A nanobody against the Tctex-type dynein light chain

One threonine, near the end of a helix in the Tctex-type dynein light chain, lies at the centre of the site this nanobody covers. The structures and binding effects described here are all predictions, and none has been measured.

Target sequence: MDDSREESQFIVDDVSKTIKEAIETTIGGNAYQHDKVNNWTGQVVENCLTVLTKEQKPYKYIVTAMIMQKNGAGLHTASSCYWNNDTDGSCTVRWENKTMYCIVSVFGLAV

Starting nanobody: QVQLQESGGGLVQPGGSLRLSCAASGTDISLDLMGWYRQAPGKERELVASITSNGVTNYAESVEGRFTISRDNVKNTLYLQMNSLKPEDTAMYYCRDVTHHSWGQGTQVTVSS

Backbone model:
Amino acid sequence: MDDSREESQFIVDDVSKTIKEAIETTIGGNAYQHDKVNNWTGQVVENCLTVLTKEQKPYKYIVTAMIMQKNGAGLHTASSCYWNNDTDGSCTVRWENKTMYCIVSVFGLAV
Amino acid sequence: QVQLQESGGGLVQPGGSLRLSCAASGTDISLDLMGWYRQAPGKERELVASITSNGVTNYAESVEGRFTISRDNVKNTLYLQMNSLKPEDTAMYYCRDVTHHSWGQGTQVTVSS
């Protein structure tokens, strides 16, 4: 029990890098396109999960993604978790290009 | 331990075609999120194309319709078929295994008349 918990720490810097690369790989090189953004949002989530689960750490993951056109509107979000602060963790990545933002939150719950 | 080796670059006329290859070892790339990136002198490295483990592809707008990413699971090799090449496609092209955070060393593509 203790050995698997220590090996499976949720390391925010590693998760953040993984998510940023997954976003770039999924939607990089594209301006905002209203007719594609629904599919892109789903694909970002799936790609993040694929990369996270490959490490085979004993976590359940919740991944949310938001794609927002840069048009001057504001966006404020919040989250709160009632969980195990010693083993569980979260990471939010804000990716952007010239025309849009992509905001991804990952929550990892140790199992 | 993942190793990626690109090949297939070269000098080509505008309108020409090239096929880039990326031979992989140390992983089964059919299970990975893979991509091609490029970097022109003085510019940032940018995504060209990507492919997921289940075959879903993404292309940068600048290459969509002209380039095709694919892979051969038997040879463990990623490909980029580049058609209708333009001078602005001139760059060093890199293979990326996003899942394992690995880069190849790159292969040069030069499109000039």

Numbering runs sequentially along each chain rather than following an antibody scheme. The threonine is target Thr25, surrounded by binder Leu33, Tyr37, Leu47, Ser50 and Val98. The nanobody framework meets the loop just after it, while CDR1 and CDR2 reach a neighbouring helix bearing target Gln43, Asn47 and Lys54. All mutations are in the binder, and each mutant is compared with the parent sequence, the best design up to that point.

Mutant 1. p.Ser53His and p.Val56Phe change CDR2, where Ser53 grazes target Thr50 and Val56 rests against target Gln43. The variant is predicted to bind about equally well, and the parent sequence stays. His53 and Phe56 keep the same partners, suggesting that this edge has room for rings but gains little from them.

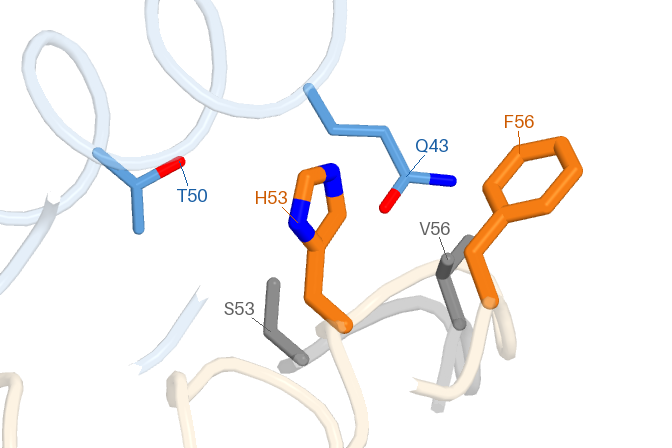
p.Val56Phe and p.Ser53His beside target Gln43 and Thr50, with old side chains gray, new ones orange and target residues blue. In every panel, a dashed line is a polar contact in that particular model; the discussion ignores those that don't recur across predictions.

Mutant 2. p.Tyr59His alters a CDR2 residue whose backbone hydrogen-bonds to target Asn30, and p.Val98Ile a CDR3 residue lying against target Glu21 and Thr25. With both introduced, predicted affinity falls sharply. No reliable complex emerges. Isoleucine's extra carbon may crowd the helix, though the change at 59 could equally be responsible.

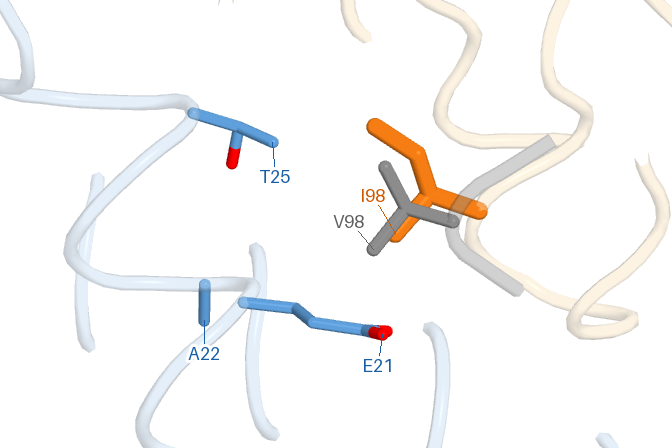
p.Val98Ile with target Glu21, Ala22 and Thr25.

Mutant 3. p.Thr52Ser removes a methyl group from a CDR2 residue that only brushes target Gln43 and Asn47. Predicted binding goes up greatly, and this becomes the parent sequence. Ser52 touches the same residues just as lightly, but binder Leu33 now reaches target Ala22. Losing the methyl may let the nanobody settle closer, although the contacts hardly explain so large an effect.

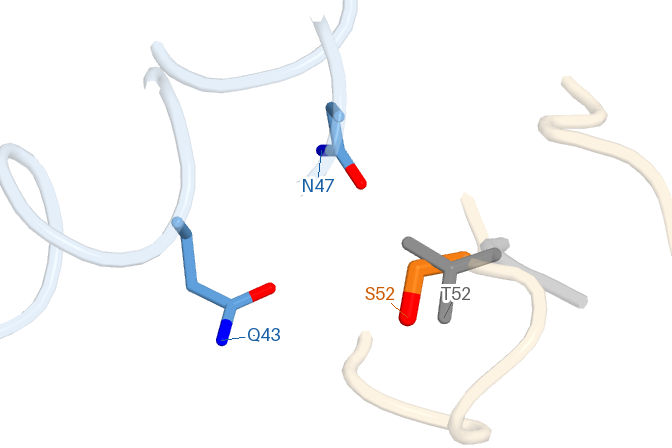
p.Thr52Ser beside target Gln43 and Asn47.

Mutant 4. Next come p.Leu31Ser, at a CDR1 residue skimming target Thr50 and Lys54, and p.Arg96Leu, at a CDR3 residue salt-bridged to target Glu21. Computed affinity improves, and both enter the parent sequence. Ser31 remains peripheral, and Leu96 gives up the bridge for a light touch on Thr25. Binder Leu33 gains target Val51, while Tyr37 adds packing against Glu24 and a hydrogen bond to the Thr25 backbone. A closer central fit seems to outweigh the lost charge pair, but neither mutation can be credited alone.

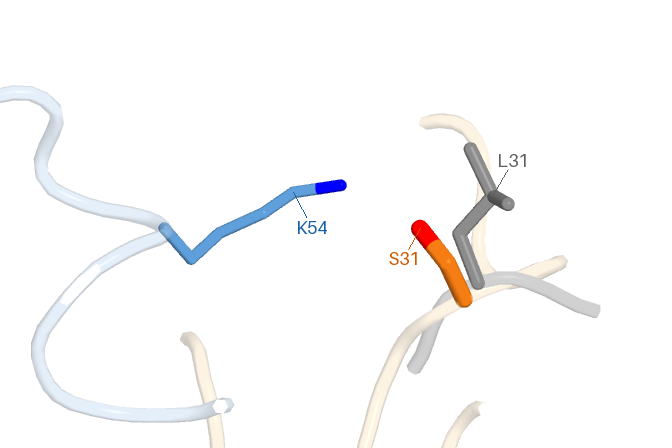
p.Leu31Ser near target Lys54.

Mutant 5. The binder is changed by p.Tyr59Asn and p.Val98Trp, at the backbone link to target Asn30 and the valine now nestled against target Glu21, Ala22 and Thr25. What follows is severe predicted impairment. The nanobody cannot be placed with confidence. An indole is plausibly too large for the valine's space, though Tyr59 is again replaced alongside it.

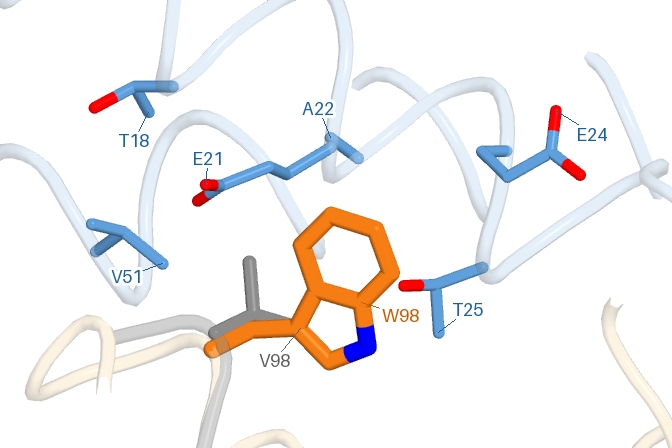
p.Val98Trp among target Thr18, Glu21, Ala22, Glu24, Thr25 and Val51.

Mutant 6. p.Asp32Glu lengthens the CDR1 acid that pairs with target Lys54. It makes predicted binding little different and is not kept. Glu32 preserves the salt bridge, and binder Val98 picks up target Val51. A flexible lysine can presumably meet a carboxylate at either length.

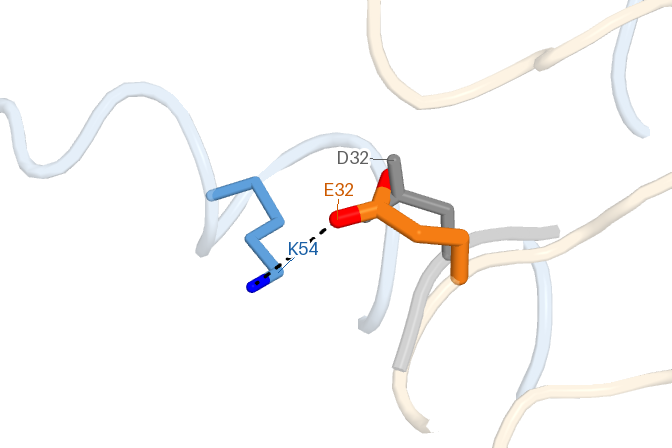
p.Asp32Glu beside target Lys54.

Mutant 7. p.Leu33Phe replaces the CDR1 leucine set among target Ala22, Thr25, Asn47 and Val51, and p.Ser53Gly removes a serine that now hydrogen-bonds to target Thr50. The variant probably binds about equally in the model, so the parent sequence stands. Phe33 trades Val51 for Thr26, Gly53 has no lasting contact, and binder Asn58 gains a hydrogen bond to target Trp40. The hollow between the helices apparently accepts a nonpolar ring, at least alongside Gly53.

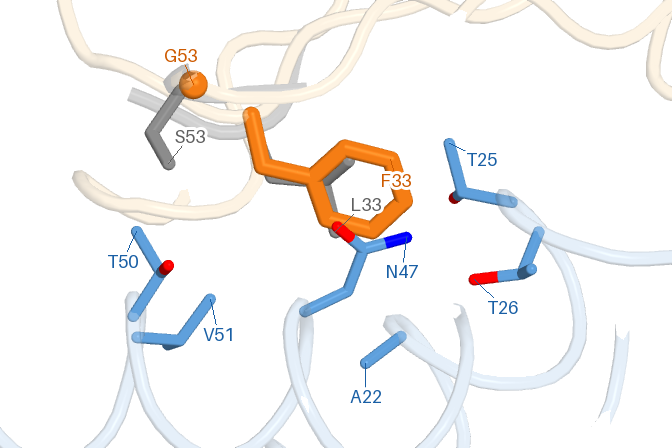
p.Leu33Phe and p.Ser53Gly with target Ala22, Thr25, Thr26, Asn47, Thr50 and Val51.

Mutant 8. p.Ser52Leu enlarges a residue in faint contact with target Asn47, and p.His101Arg replaces a CDR3 histidine that lies against target Thr18 and hydrogen-bonds to it and Glu21. With these introduced, computed affinity drops steeply. Leu52 presses on Gln43 and Asn47, while Arg101 keeps the Thr18 bond and exchanges Glu21 for a salt bridge to Glu55. Binder Ser53 loses its bond to Thr50, and Val56 leaves Gln43. Leucine may be propping CDR2 away from the helix, though the arginine could also contribute.

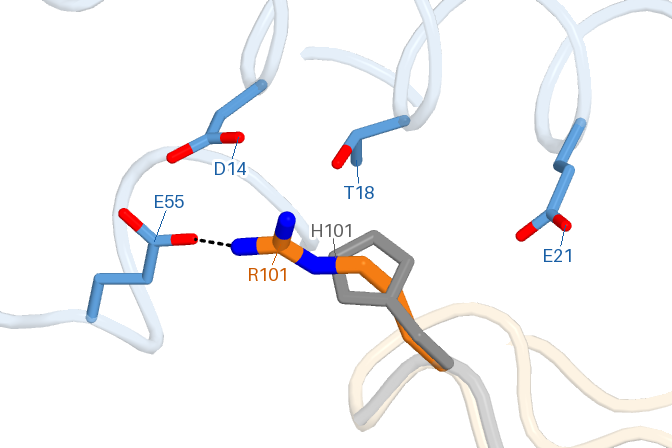
p.His101Arg with target Asp14, Thr18, Glu21 and Glu55.

Mutant 9. p.Leu33Ser and p.His101Tyr alter the leucine between the target's helices and the histidine bonded to target Thr18 and Glu21. Expected binding goes far down. No dependable binding mode is found. Serine would leave the leucine's space largely empty, and tyrosine may not reproduce histidine's hydrogen bonds.

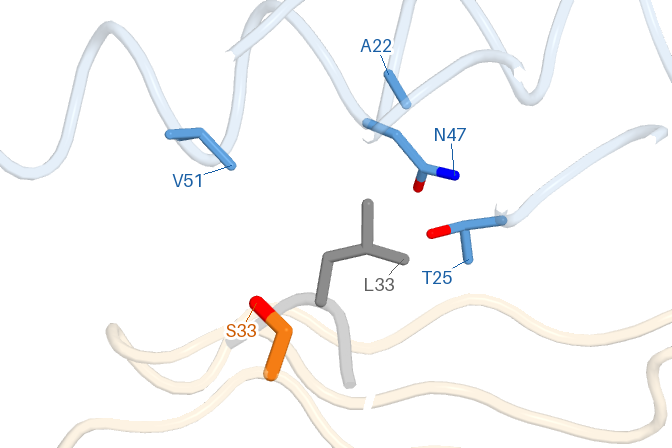
p.Leu33Ser with target Ala22, Thr25, Asn47 and Val51.

Mutant 10. Here p.Leu33Lys, at the leucine touching target Ala22 and Val51, accompanies p.Asn58Gln, at a CDR2 residue now hydrogen-bonded to target Gln43. Predicted affinity worsens greatly. The placement of the nanobody is uncertain. Burying a positive charge among mostly nonpolar groups is a likely cost, while the longer amide's share is unknown.

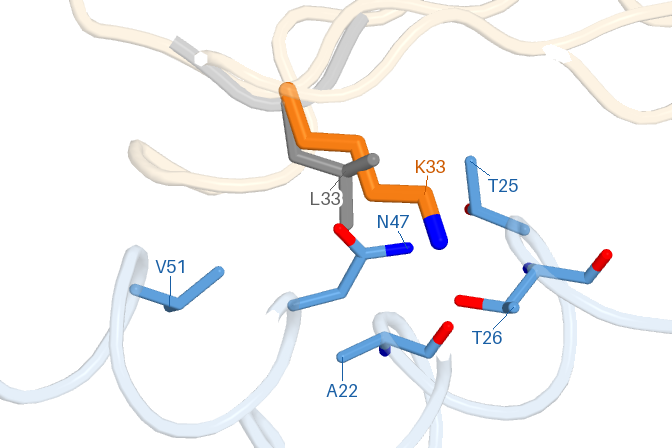
p.Leu33Lys, overlaid on the parent's pose, with target Ala22, Thr25, Thr26, Asn47 and Val51.

Mutant 11. CDR2 is changed by p.Ser50Gly and p.Ser52Pro; Ser50 touches target Thr25 and hydrogen-bonds to its backbone, and Ser52 grazes target Asn47. No net effect on binding is predicted, and neither is retained. Gly50 only skims Thr25, while Pro52 sits against Asn47. Binder Asn58 switches from Gln43 to the backbone of Thr25 and Thr26, and Leu47 gains target Glu24. These gains may offset the loss of Ser50's bond, Ser53's bond to Thr50 and binder Glu64's salt bridge to target Lys36.

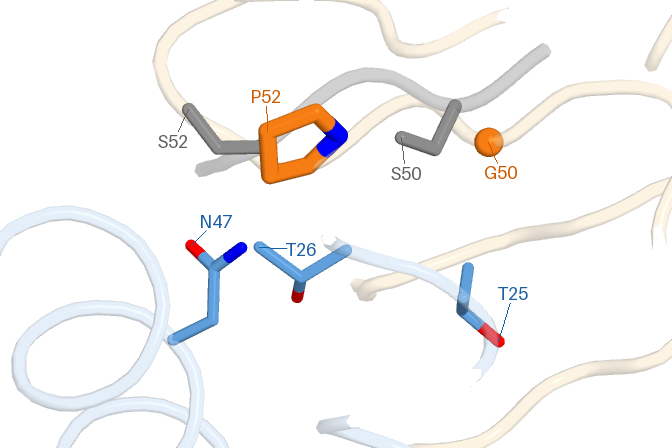
p.Ser50Gly and p.Ser52Pro with target Thr25, Thr26 and Asn47.

Mutant 12. p.Asp28Glu extends a CDR1 acid at the fringe of target Lys54, and p.Leu33Glu puts another in place of the leucine between the helices. Together they make predicted binding much weaker. The model finds no convincing arrangement. Glu33 is the likelier cause, since a carboxylate there would shed water without an obvious positive partner.

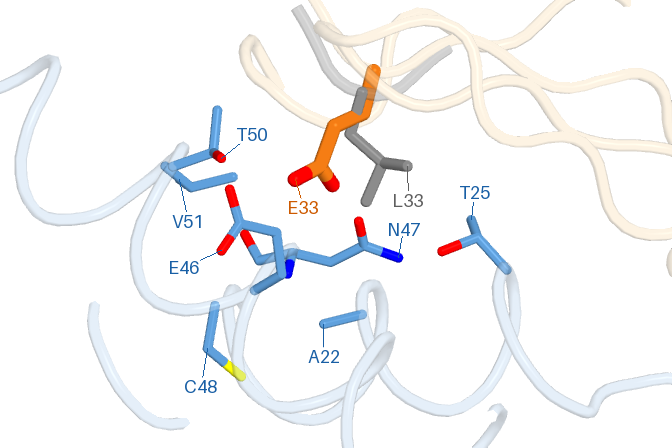
p.Leu33Glu with target Ala22, Thr25, Glu46, Asn47, Cys48, Thr50 and Val51.

Mutant 13. p.Leu33Trp and p.Ser50Leu enlarge two residues that both lie against target Thr25. The variant is expected to bind far worse. Its position on the target is unresolved. Added bulk around the threonine could prevent close approach, and leucine cannot supply the serine's hydrogen bond.

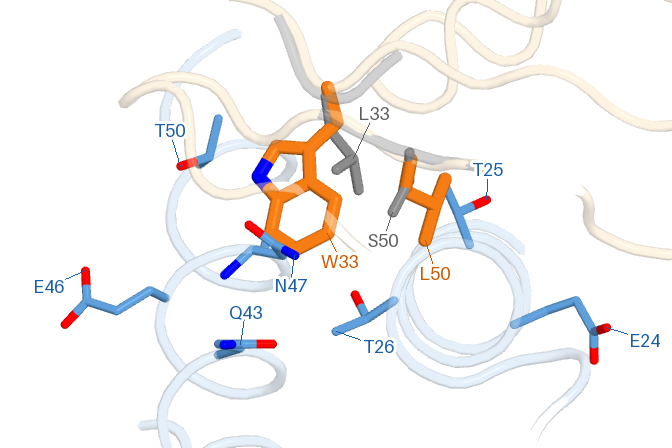
p.Leu33Trp and p.Ser50Leu, overlaid on the parent's pose, with target Glu24, Thr25, Thr26, Gln43, Glu46, Asn47 and Thr50.

Mutant 14. p.Leu33Trp, in the same hollow, is now paired with p.Asn58Thr, at the asparagine bonded to target Gln43. With these introduced, modelled affinity falls a long way. Again no trustworthy pose results. Tryptophan is common to this mutant and the previous one, which suggests, without isolating it, that it overfills the space.

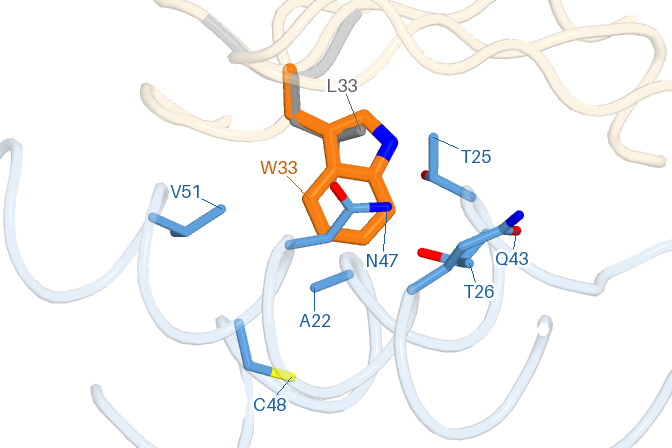
p.Leu33Trp, overlaid on the parent's pose, with target Ala22, Thr25, Thr26, Gln43, Asn47, Cys48 and Val51.

Mutant 15. p.Ser52Thr restores the methyl near target Asn47, and p.Val98Phe replaces the valine against target Glu21, Ala22 and Thr25. Predicted binding goes down markedly. Thr52 brushes Gln43 and Asn47, and Phe98 retains only Thr25. Binder Leu33 loses Ala22 and Val51, and Tyr37 its bond to the Thr25 backbone, although Asn58 gains bonds to the backbone there. The centre seems to loosen. Mutant 3 implicates the threonine, and the ring may add to the cost.

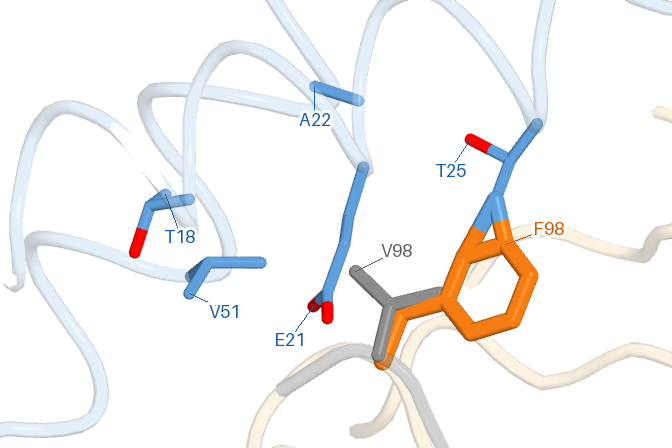
p.Val98Phe with target Thr18, Glu21, Ala22, Thr25 and Val51.

Mutant 16. p.Leu33Ile alone exchanges the leucine among target Ala22, Thr25, Asn47 and Val51 for its isomer. Computed affinity worsens greatly. Ile33 touches only Asn47 and Thr50, binder Tyr37 loses its bond to the Thr25 backbone, and Val98 loses Ala22. Branching next to the backbone probably keeps isoleucine from spanning both helices, so being hydrophobic is not enough.

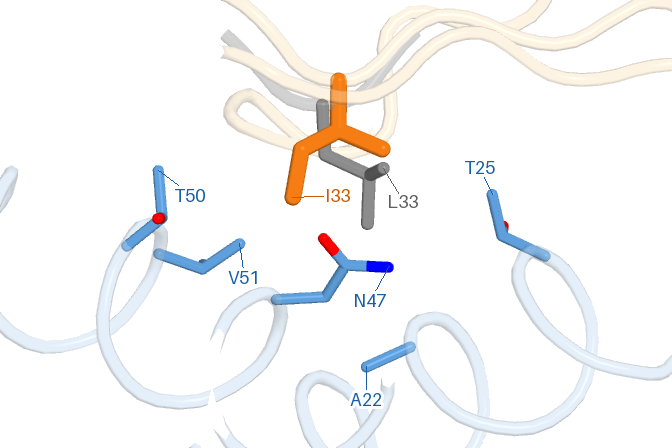
p.Leu33Ile with target Ala22, Thr25, Asn47, Thr50 and Val51.

Mutant 17. The binder is changed by p.Leu33Tyr, at the same leucine between the helices. What follows is a large predicted impairment. No well-defined complex is obtained. Since phenylalanine is tolerated in mutant 7, the added hydroxyl may be too long or too polar, though that mutant also carries Gly53.

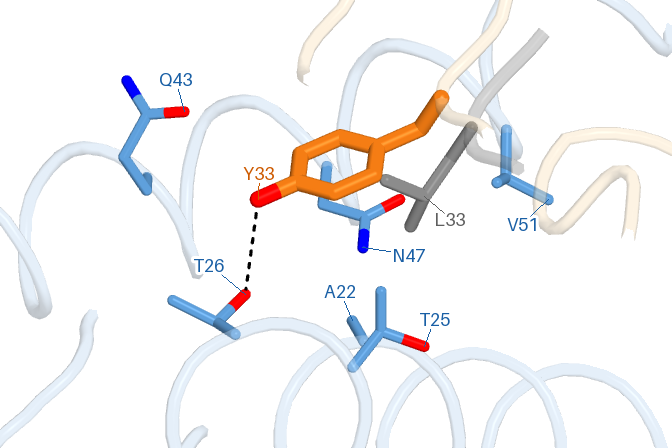
p.Leu33Tyr with target Ala22, Thr25, Thr26, Gln43, Asn47 and Val51.

Mutant 18. p.Gly35Tyr adds a ring at a CDR1 glycine that lies just within reach of target Thr25. It makes expected binding far weaker. The model cannot settle on a pose. The glycine's value may be the room it leaves for Thr25, or tyrosine may disturb the nanobody's own packing.

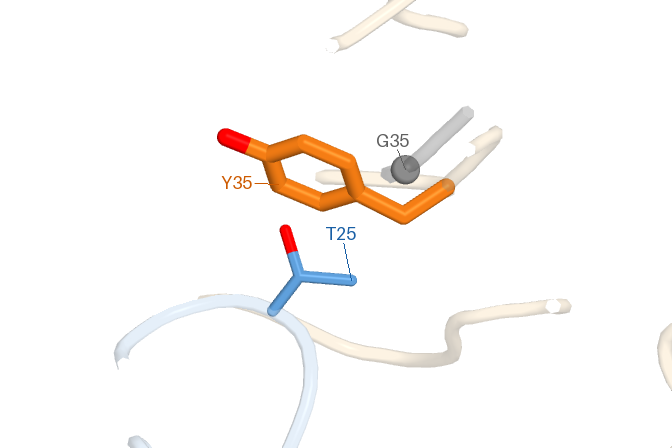
p.Gly35Tyr beside target Thr25.

Mutant 19. p.Thr99Gly and p.His100Asp change CDR3, where Thr99 leans on target Lys54 and His100 grazes it. The variant is predicted to bind better, and both mutations are carried forward. Gly99 lightly touches Val51 and Lys54, while Asp100 forms a salt bridge with Lys54. Binder Asp97 now bridges to it too, Asp32 lies against it, and Val98 gains target Val51. Glycine may let the loop gather its acids around the lysine, though the two effects are not separated.

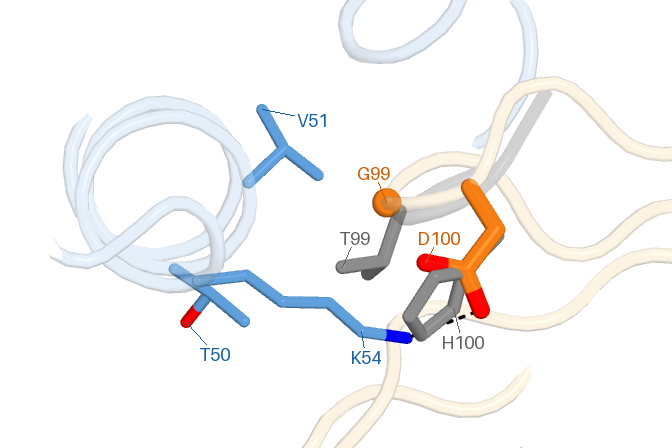
p.Thr99Gly and p.His100Asp with target Thr50, Val51 and Lys54.

The best design overall is mutant 19, carrying p.Leu31Ser, p.Thr52Ser, p.Arg96Leu, p.Thr99Gly and p.His100Asp. Its interface is confidently modelled, and it is predicted to bind far better than the starting nanobody.

Final sequence: QVQLQESGGGLVQPGGSLRLSCAASGTDISSDLMGWYRQAPGKERELVASISSNGVTNYAESVEGRFTISRDNVKNTLYLQMNSLKPEDTAMYYCLDVGDHSWGQGTQVTVSS

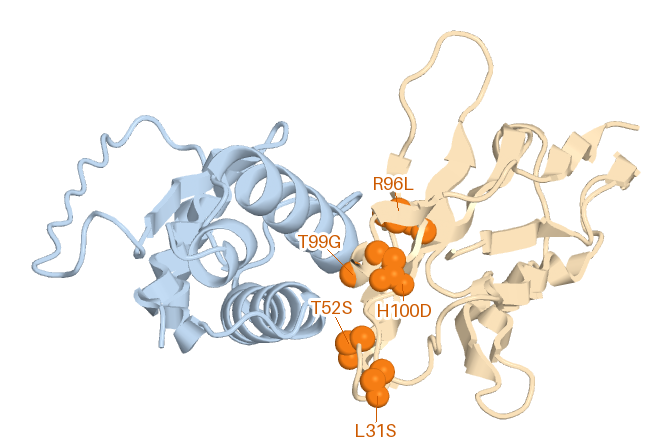
The whole final complex, with the target pale blue, the binder pale orange and side chains that differ from the start as orange spheres.

The predictions favor a close, largely nonpolar fit around target Thr25. Binder position 33 suits leucine, which spans to Ala22 and Val51, with phenylalanine a possible substitute. Isoleucine and tyrosine are disfavored there, as is every mutant carrying serine, tryptophan or a charge at that position. Gly35 and Val98 are best left small, although the larger residues at 98 all come with a second mutation. Position 52 prefers serine to threonine, with proline tolerated alongside Gly50.

Around this centre, the predictions favor acids at binder positions 32, 97 and 100 facing target Lys54, and do not require a salt bridge from 96 to Glu21. The best design retains hydrogen bonds from Tyr37 and Ser50 to Thr25, Asn58 to Gln43, and His101 to Thr18 and Glu21. It also keeps Tyr59, Ala60 and Glu61 along the target loop and Glu64 paired with Lys36, though none of these is tested alone. Edge positions 53 and 56 accept variety; the things to avoid are buried charge and excess bulk around Thr25.